Our target is a RelE/StbE replicon stabilization toxin. Its site spans helices, strands and a loop, with hydrophobic side chains lying among charged ones.

The target's sequence: MIWIIVTKDEFERQFRDLTRKDKPLAERLAKAILKLEDNPYLGKPLSYDLSGLWSLRVGKYRIIYEINENEKKVILRAVSHRKKSY

The starting binder, a nanobody numbered sequentially along its chain: QVQLVESGGGLVQAGGSLRLSCAASGFTIDDYNMAWFRRAPGKEREFVAAIAVLIGITYYTDSVKGRFTISRDHAKNTVSLQMNSLRPEDTAVYYCARSDERFLVKNPGGYDYWGQGTRVTVSA

Structure prediction before any mutation:
Amino acid sequence: MIWIIVTKDEFERQFRDLTRKDKPLAERLAKAILKLEDNPYLGKPLSYDLSGLWSLRVGKYRIIYEINENEKKVILRAVSHRKKSY
Amino acid sequence: QVQLVESGGGLVQAGGSLRLSCAASGFTIDDYNMAWFRRAPGKEREFVAAIAVLIGITYYTDSVKGRFTISRDHAKNTVSLQMNSLRPEDTAVYYCARSDERFLVKNPGGYDYWGQGTRVTVSA
């Protein structure tokens, strides 16, 4: 079954802010994200309080995403530096 | 009416070059993720290259990186694939496609509109 990557507006804003002056970072993040089309379970599921959300580590950064198995979609929700607190 | 029409395929010797073009009508190519896919005999379609709107970059599958260049021409509303250092393994029908998704998609299921394809044959 083929998975499709989709994005939320907040992810797009965060991605653009992180990468607009750093094309190598954009390429590294994009390469990692594209692996989720092959296997969305490569990341780690978040705690019970964040049920349904997953985290993929890419160097100093983390991508938060959701897996919709019914629609076969991987929904990218956020990307940020791992050291930043909520 | 959205249409994509590929051209520029043909027969070429290994080590040679070809330039494919995809003429788009019914939409502006700058507003969408545009990609090239290929299908070798007896195989499924595979991703070759894309220009992504969201990330502002071009992306290539590993086997063509450094040899192929995707570009677009706003004035002609075309997407092109310059293919250099061609190998017999590059033999395939090449398809131009448009995705409505905002992020780069390598999976063919994420593309909504397709051209008819143009045949590329690379002889040894």

Every structure and outcome here is computed, not measured. Each round makes one replacement in the template, our best binder so far.

Is aspartate in place of Leu54, in the binder's CDR2 loop, an improvement? No, it's predicted to be a large step backward. Leucine rests against target Glu12, whereas the variant finds no reliable binding position. Repulsion between two carboxylates is a likely reason.

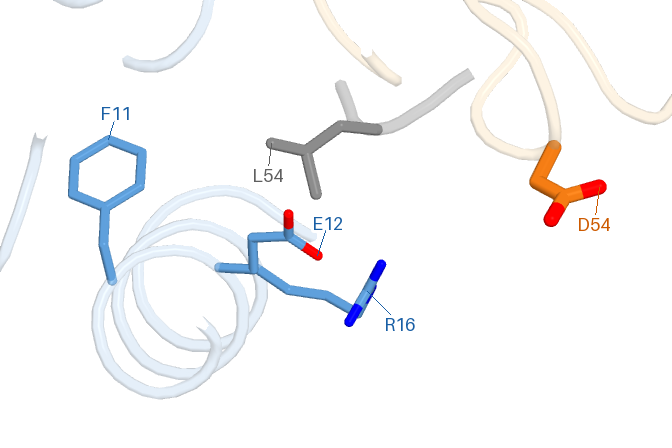
Aspartate (orange) in place of Leu54 (gray), overlaid on the earlier pose, with target Phe11, Glu12 and Arg16 (blue). Throughout, dashed lines are the polar contacts of just the one model drawn; the text follows the consensus of the predictions, so the two can differ.

Would aspartate in place of Asn107, in CDR3, mature affinity? No, predicted affinity erodes sharply. Asparagine touches target Ile2 and Ile4 and hydrogen-bonds to the Trp3 backbone. Aspartate yields no convincing complex, perhaps because its charged side chain cannot donate a hydrogen bond.

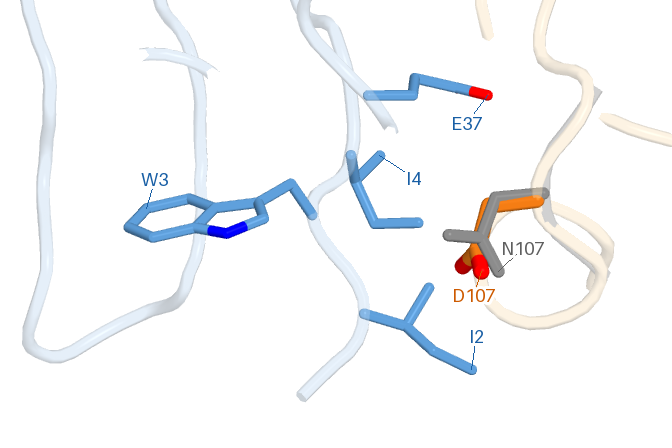
Aspartate in place of Asn107, overlaid near target Ile2, Trp3 and Ile4.

Good or bad for binding: serine in place of Val105, in CDR3? Very good, the prediction says. Valine only grazes target Ile5 and Glu37, while serine hydrogen-bonds to Glu37, a natural partner for a hydroxyl.

Shifts elsewhere may help too. Binder Asp62 and Lys65 gain salt bridges to target Lys31 and Glu27, respectively. Target Arg16 gains a backbone hydrogen bond with binder Leu54 and escapes the like charge of binder Arg102, though binder Asn107 releases target Trp3 and Ile4. This variant becomes the template.

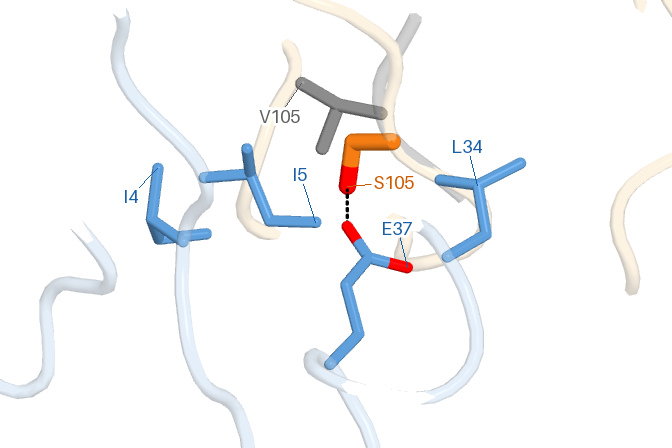
Serine in place of Val105, with target Ile5, Leu34 and Glu37.

May I ask whether leucine in place of Ile55, in CDR2, is bad news? Yes, very bad news for predicted binding. Both isomers lean on target Phe15, but their different branching may shift their neighbours. Despite some new contacts, the binder loses hydrogen bonds to target Arg16 and Glu37 and the salt bridge to Glu27.

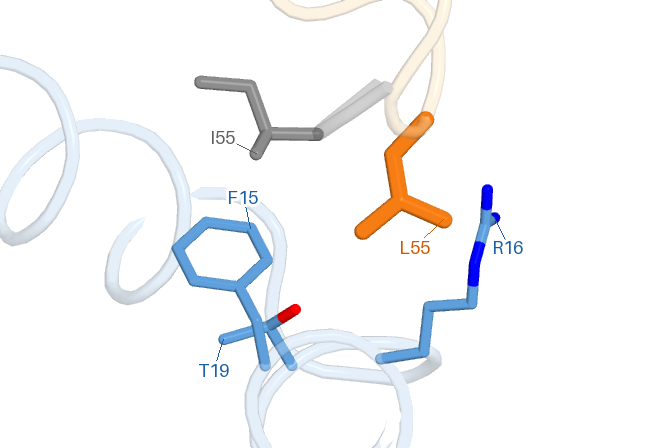
Leucine in place of Ile55, with target Phe15, Arg16 and Thr19.

Does phenylalanine in place of binder Asn107 strengthen or weaken the complex? It weakens the modelled complex. The ring keeps contact with target Ile2 and lies against Glu37, but cannot supply the hydrogen bond asparagine now makes to that glutamate, which probably explains the loss.

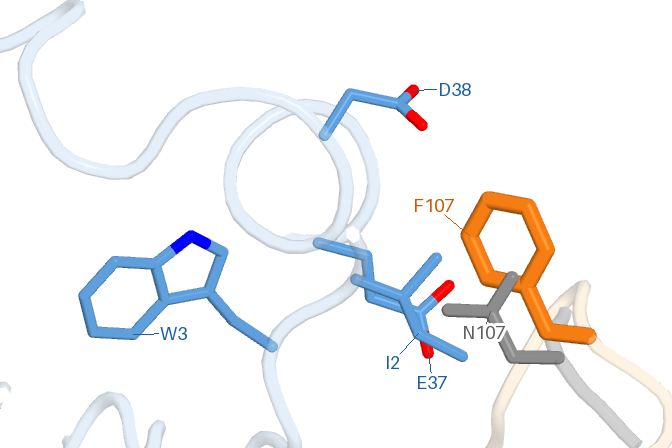
Phenylalanine in place of Asn107, with target Ile2 and Glu37.

Is lysine in place of binder Ser105 an improvement on the template? No, it's a major predicted setback. Serine's hydrogen bond to target Glu37 gives way to no dependable pose at all. Lysine's charge should suit glutamate, so its length may be the trouble.

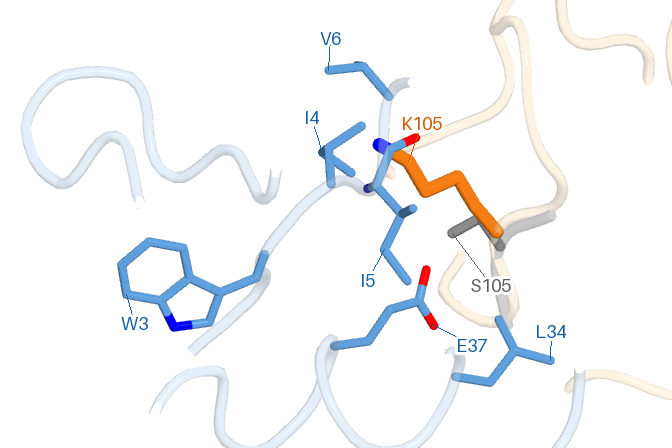
Lysine in place of Ser105, overlaid near target Ile5, Leu34 and Glu37.

Would proline in place of Gly56, in CDR2, count as affinity maturation? No, computed affinity erodes. Glycine's backbone hydrogen-bonds to target Lys23, which proline hardly reaches, and links to target Arg16 and Lys31 also go. Proline's rigid ring and missing amide hydrogen may not suit this loop.

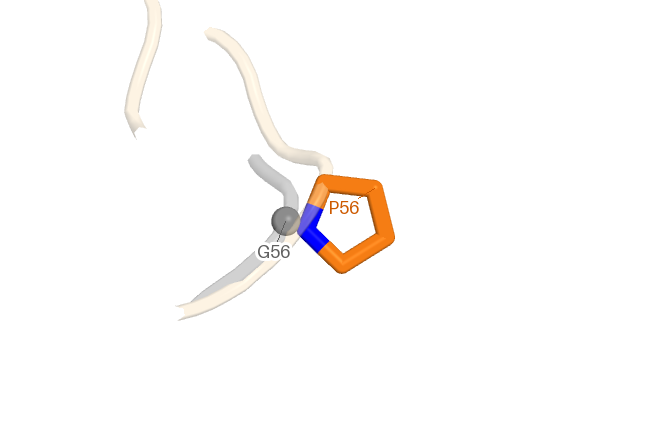
Proline in place of Gly56, with no target residue near enough to draw.

Good or bad: arginine in place of Tyr59, in CDR2? Very bad for predicted binding. Tyrosine lies across target Ala30, Lys31 and Leu34, while the arginine variant cannot be placed with confidence. A flexible, charged chain probably covers this helical surface less well than a ring.

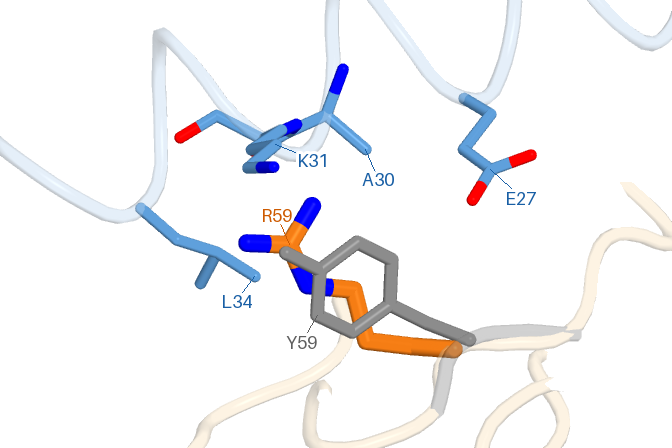
Arginine in place of Tyr59, overlaid near target Ala30, Lys31 and Leu34.

Is tyrosine in place of Gly110, in CDR3, bad news for binding? Yes, the predicted damage is severe. Glycine just brushes target Ile4, and with tyrosine no credible complex emerges. The loop may need glycine's small size or its backbone freedom.

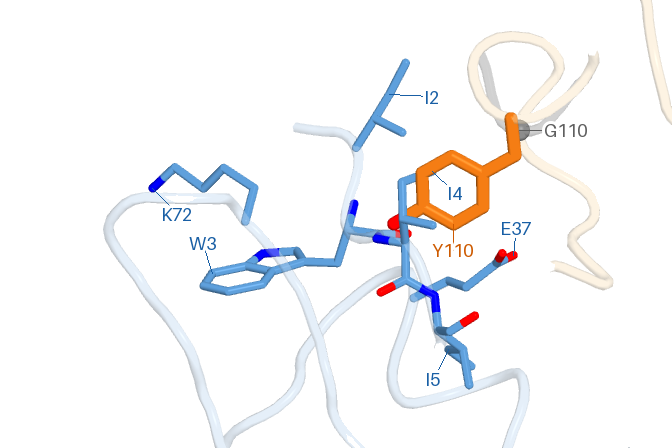
Tyrosine in place of Gly110, overlaid near target Ile2, Ile4 and Lys72.

Does aspartate in place of Gly109, next door in CDR3, strengthen or weaken the complex? It is predicted to weaken it. Either residue only skims target Ile4, so the contacts leave this result unexplained.

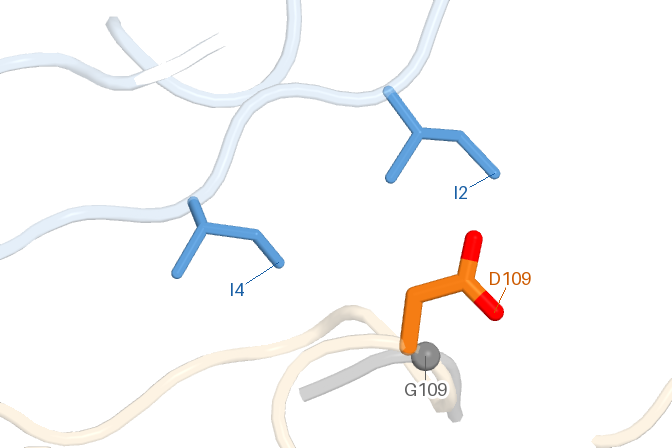
Aspartate in place of Gly109, with target Ile2 and Ile4.

Does arginine in place of Leu104, in CDR3, improve on the template? No, modelled binding takes a long step backward. Leucine nestles against target Leu34, whereas arginine leaves the binder's placement uncertain. Burying a charge against that hydrophobic neighbour is probably costly.

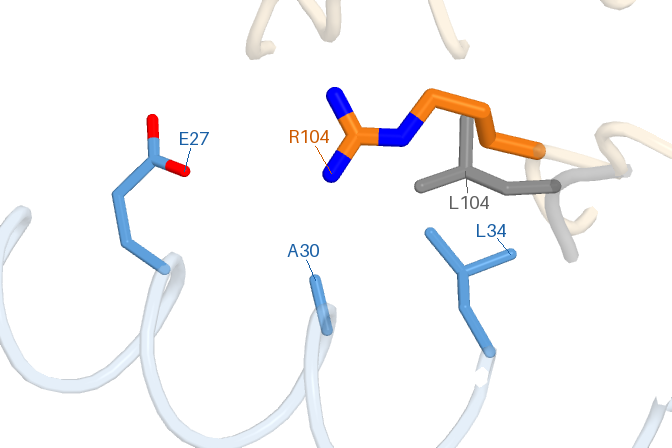
Arginine in place of Leu104, with target Glu27, Ala30 and Leu34.

Would aspartate in place of binder Leu104 mature affinity? No, expected affinity falls steeply. Again, a design touching target Leu34 becomes one without a trustworthy pose. With both charges faring badly, we can infer that this position prefers a nonpolar side chain.

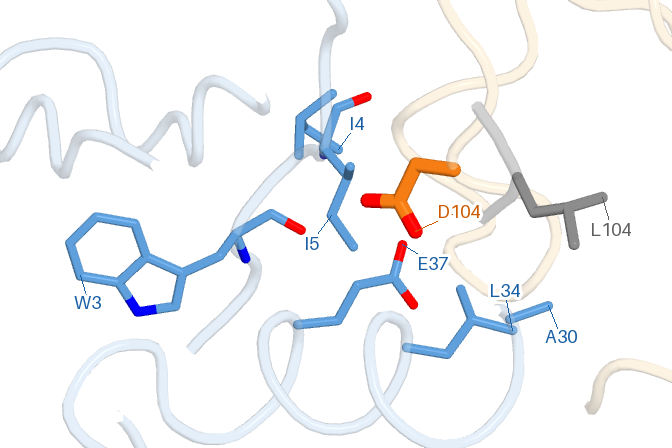
Aspartate in place of Leu104, overlaid near target Ile5, Ala30 and Leu34.

Good or bad for binding: tryptophan in place of Arg102, in CDR3? Very bad, by prediction. Arginine has no lasting target contact in this template, yet the variant docks nowhere convincingly. Lost contacts cannot explain that, though the bulky ring may be hard to accommodate.

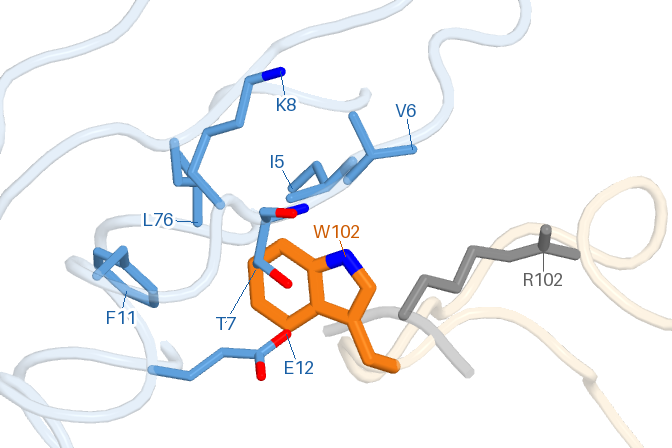
Tryptophan in place of Arg102, overlaid near target Val6, Thr7 and Glu12.

May I ask whether arginine in place of Lys106, in CDR3, is bad news? No, it's neither good nor bad for predicted binding. Both touch target Leu34 and make a backbone hydrogen bond to Glu37. Arginine adds salt bridges to target Glu37 and Asp38 and a hydrogen bond to the Leu34 backbone, but binder Asn107 loses its bond to Glu37. Gains and losses may cancel, and the template keeps lysine.

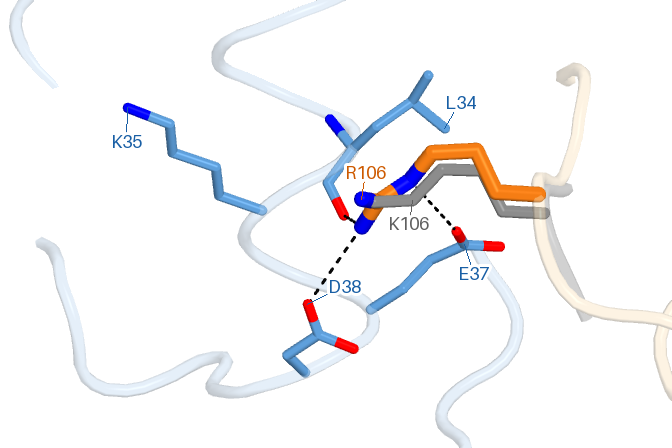
Arginine in place of Lys106, with target Leu34, Glu37 and Asp38.

Does isoleucine in place of binder Ser105 strengthen or weaken the complex? It weakens the computed complex. Like the original valine, isoleucine makes only glancing contacts, and target Glu37 loses its hydrogen bonds to the side chains of binder Ser105 and Asn107. Something small and polar seems to fit best.

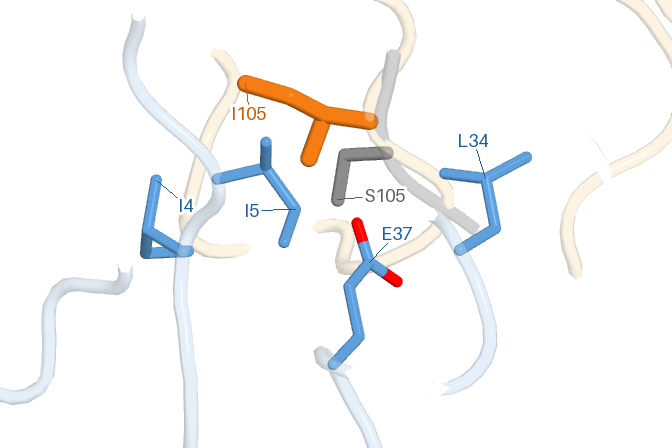
Isoleucine in place of Ser105, with target Ile4, Ile5, Leu34 and Glu37.

Is aspartate in place of binder Leu54 an improvement now that the template carries Ser105? No, it's a predicted step backward. Leucine's contact with target Glu12 and backbone hydrogen bond to Arg16 vanish, as do the salt bridges to target Glu27 and Lys31. Aspartate holds on to nothing consistently, again suggesting repulsion by Glu12.

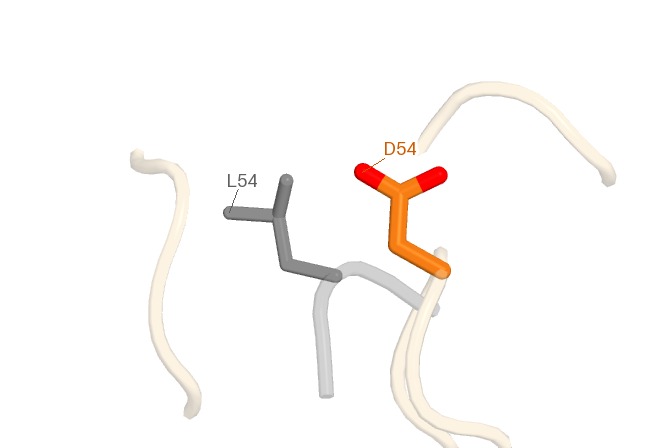
Aspartate in place of Leu54, with no target residue within drawing range.

Would isoleucine in place of binder Leu104 mature affinity? Yes, predicted affinity improves, and this becomes the template. Both residues sit against target Leu34, and binder Asp62 loses its salt bridge to target Lys31, so the contact changes don't explain the gain. Branching nearer the backbone may suit the loop's shape.

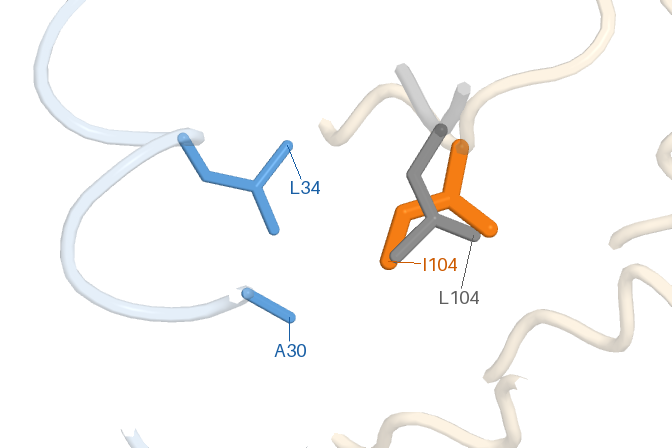
Isoleucine in place of Leu104, with target Ala30 and Leu34.

Good or bad: lysine in place of binder Leu54? Good for predicted binding, and the template takes it up. Lysine keeps the backbone hydrogen bond to target Arg16 and rests against Glu12, a contact leucine no longer makes at this stage. Opposite charges may help, mirroring the aspartate results, although no salt bridge appears.

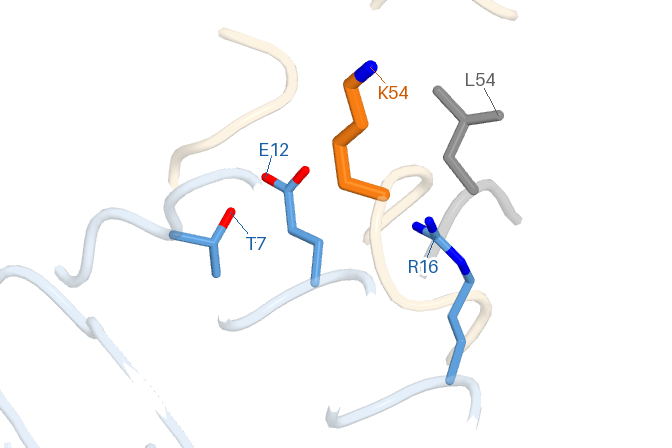
Lysine in place of Leu54, with target Thr7, Glu12 and Arg16.

The best design overall carries Lys54, Ile104 and Ser105. It is predicted to bind far better than the starting nanobody, and its interface is modelled with confidence.

Its sequence: QVQLVESGGGLVQAGGSLRLSCAASGFTIDDYNMAWFRRAPGKEREFVAAIAVKIGITYYTDSVKGRFTISRDHAKNTVSLQMNSLRPEDTAVYYCARSDERFISKNPGGYDYWGQGTRVTVSA

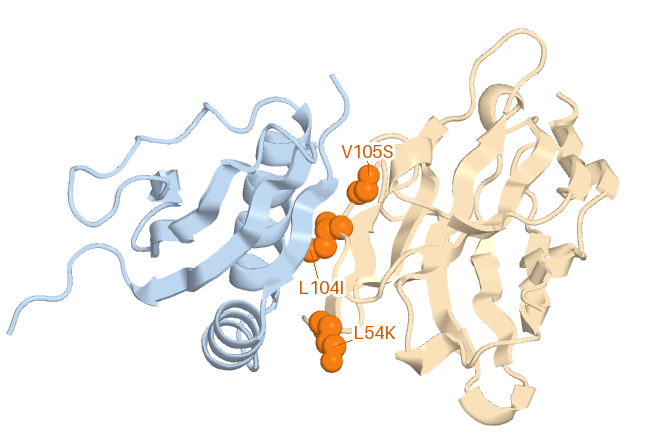
The final complex, with the target pale blue, the binder pale orange and the replaced side chains as orange spheres.

So what does this target want from a binder? The predictions favor a CDR3 that runs along the target's strand, with binder Arg102 and Ile104 pairing backbone to backbone with target Thr7 and Ile5. They favor hydrophobic side chains at its centre, with binder Phe103 on target Ile4 and Val6, and Ile104 reaching target Leu34. Polar ones follow: binder Ser105 and Asn107 hydrogen-bond to target Glu37, and lysine or arginine at 106 meets target Asp38. In CDR2, they favor lysine at 54 beside target Glu12, isoleucines at 55 and 57 on target Phe15, and tyrosine at 59 on target Leu34.

On the binder, the predictions argue against aspartate at 54, 107 or 109, either charge at 104, arginine at 59, proline at 56, and added bulk at 102, 105, 107 or 110. They also distinguish close relatives, preferring isoleucine to leucine at both 55 and 104.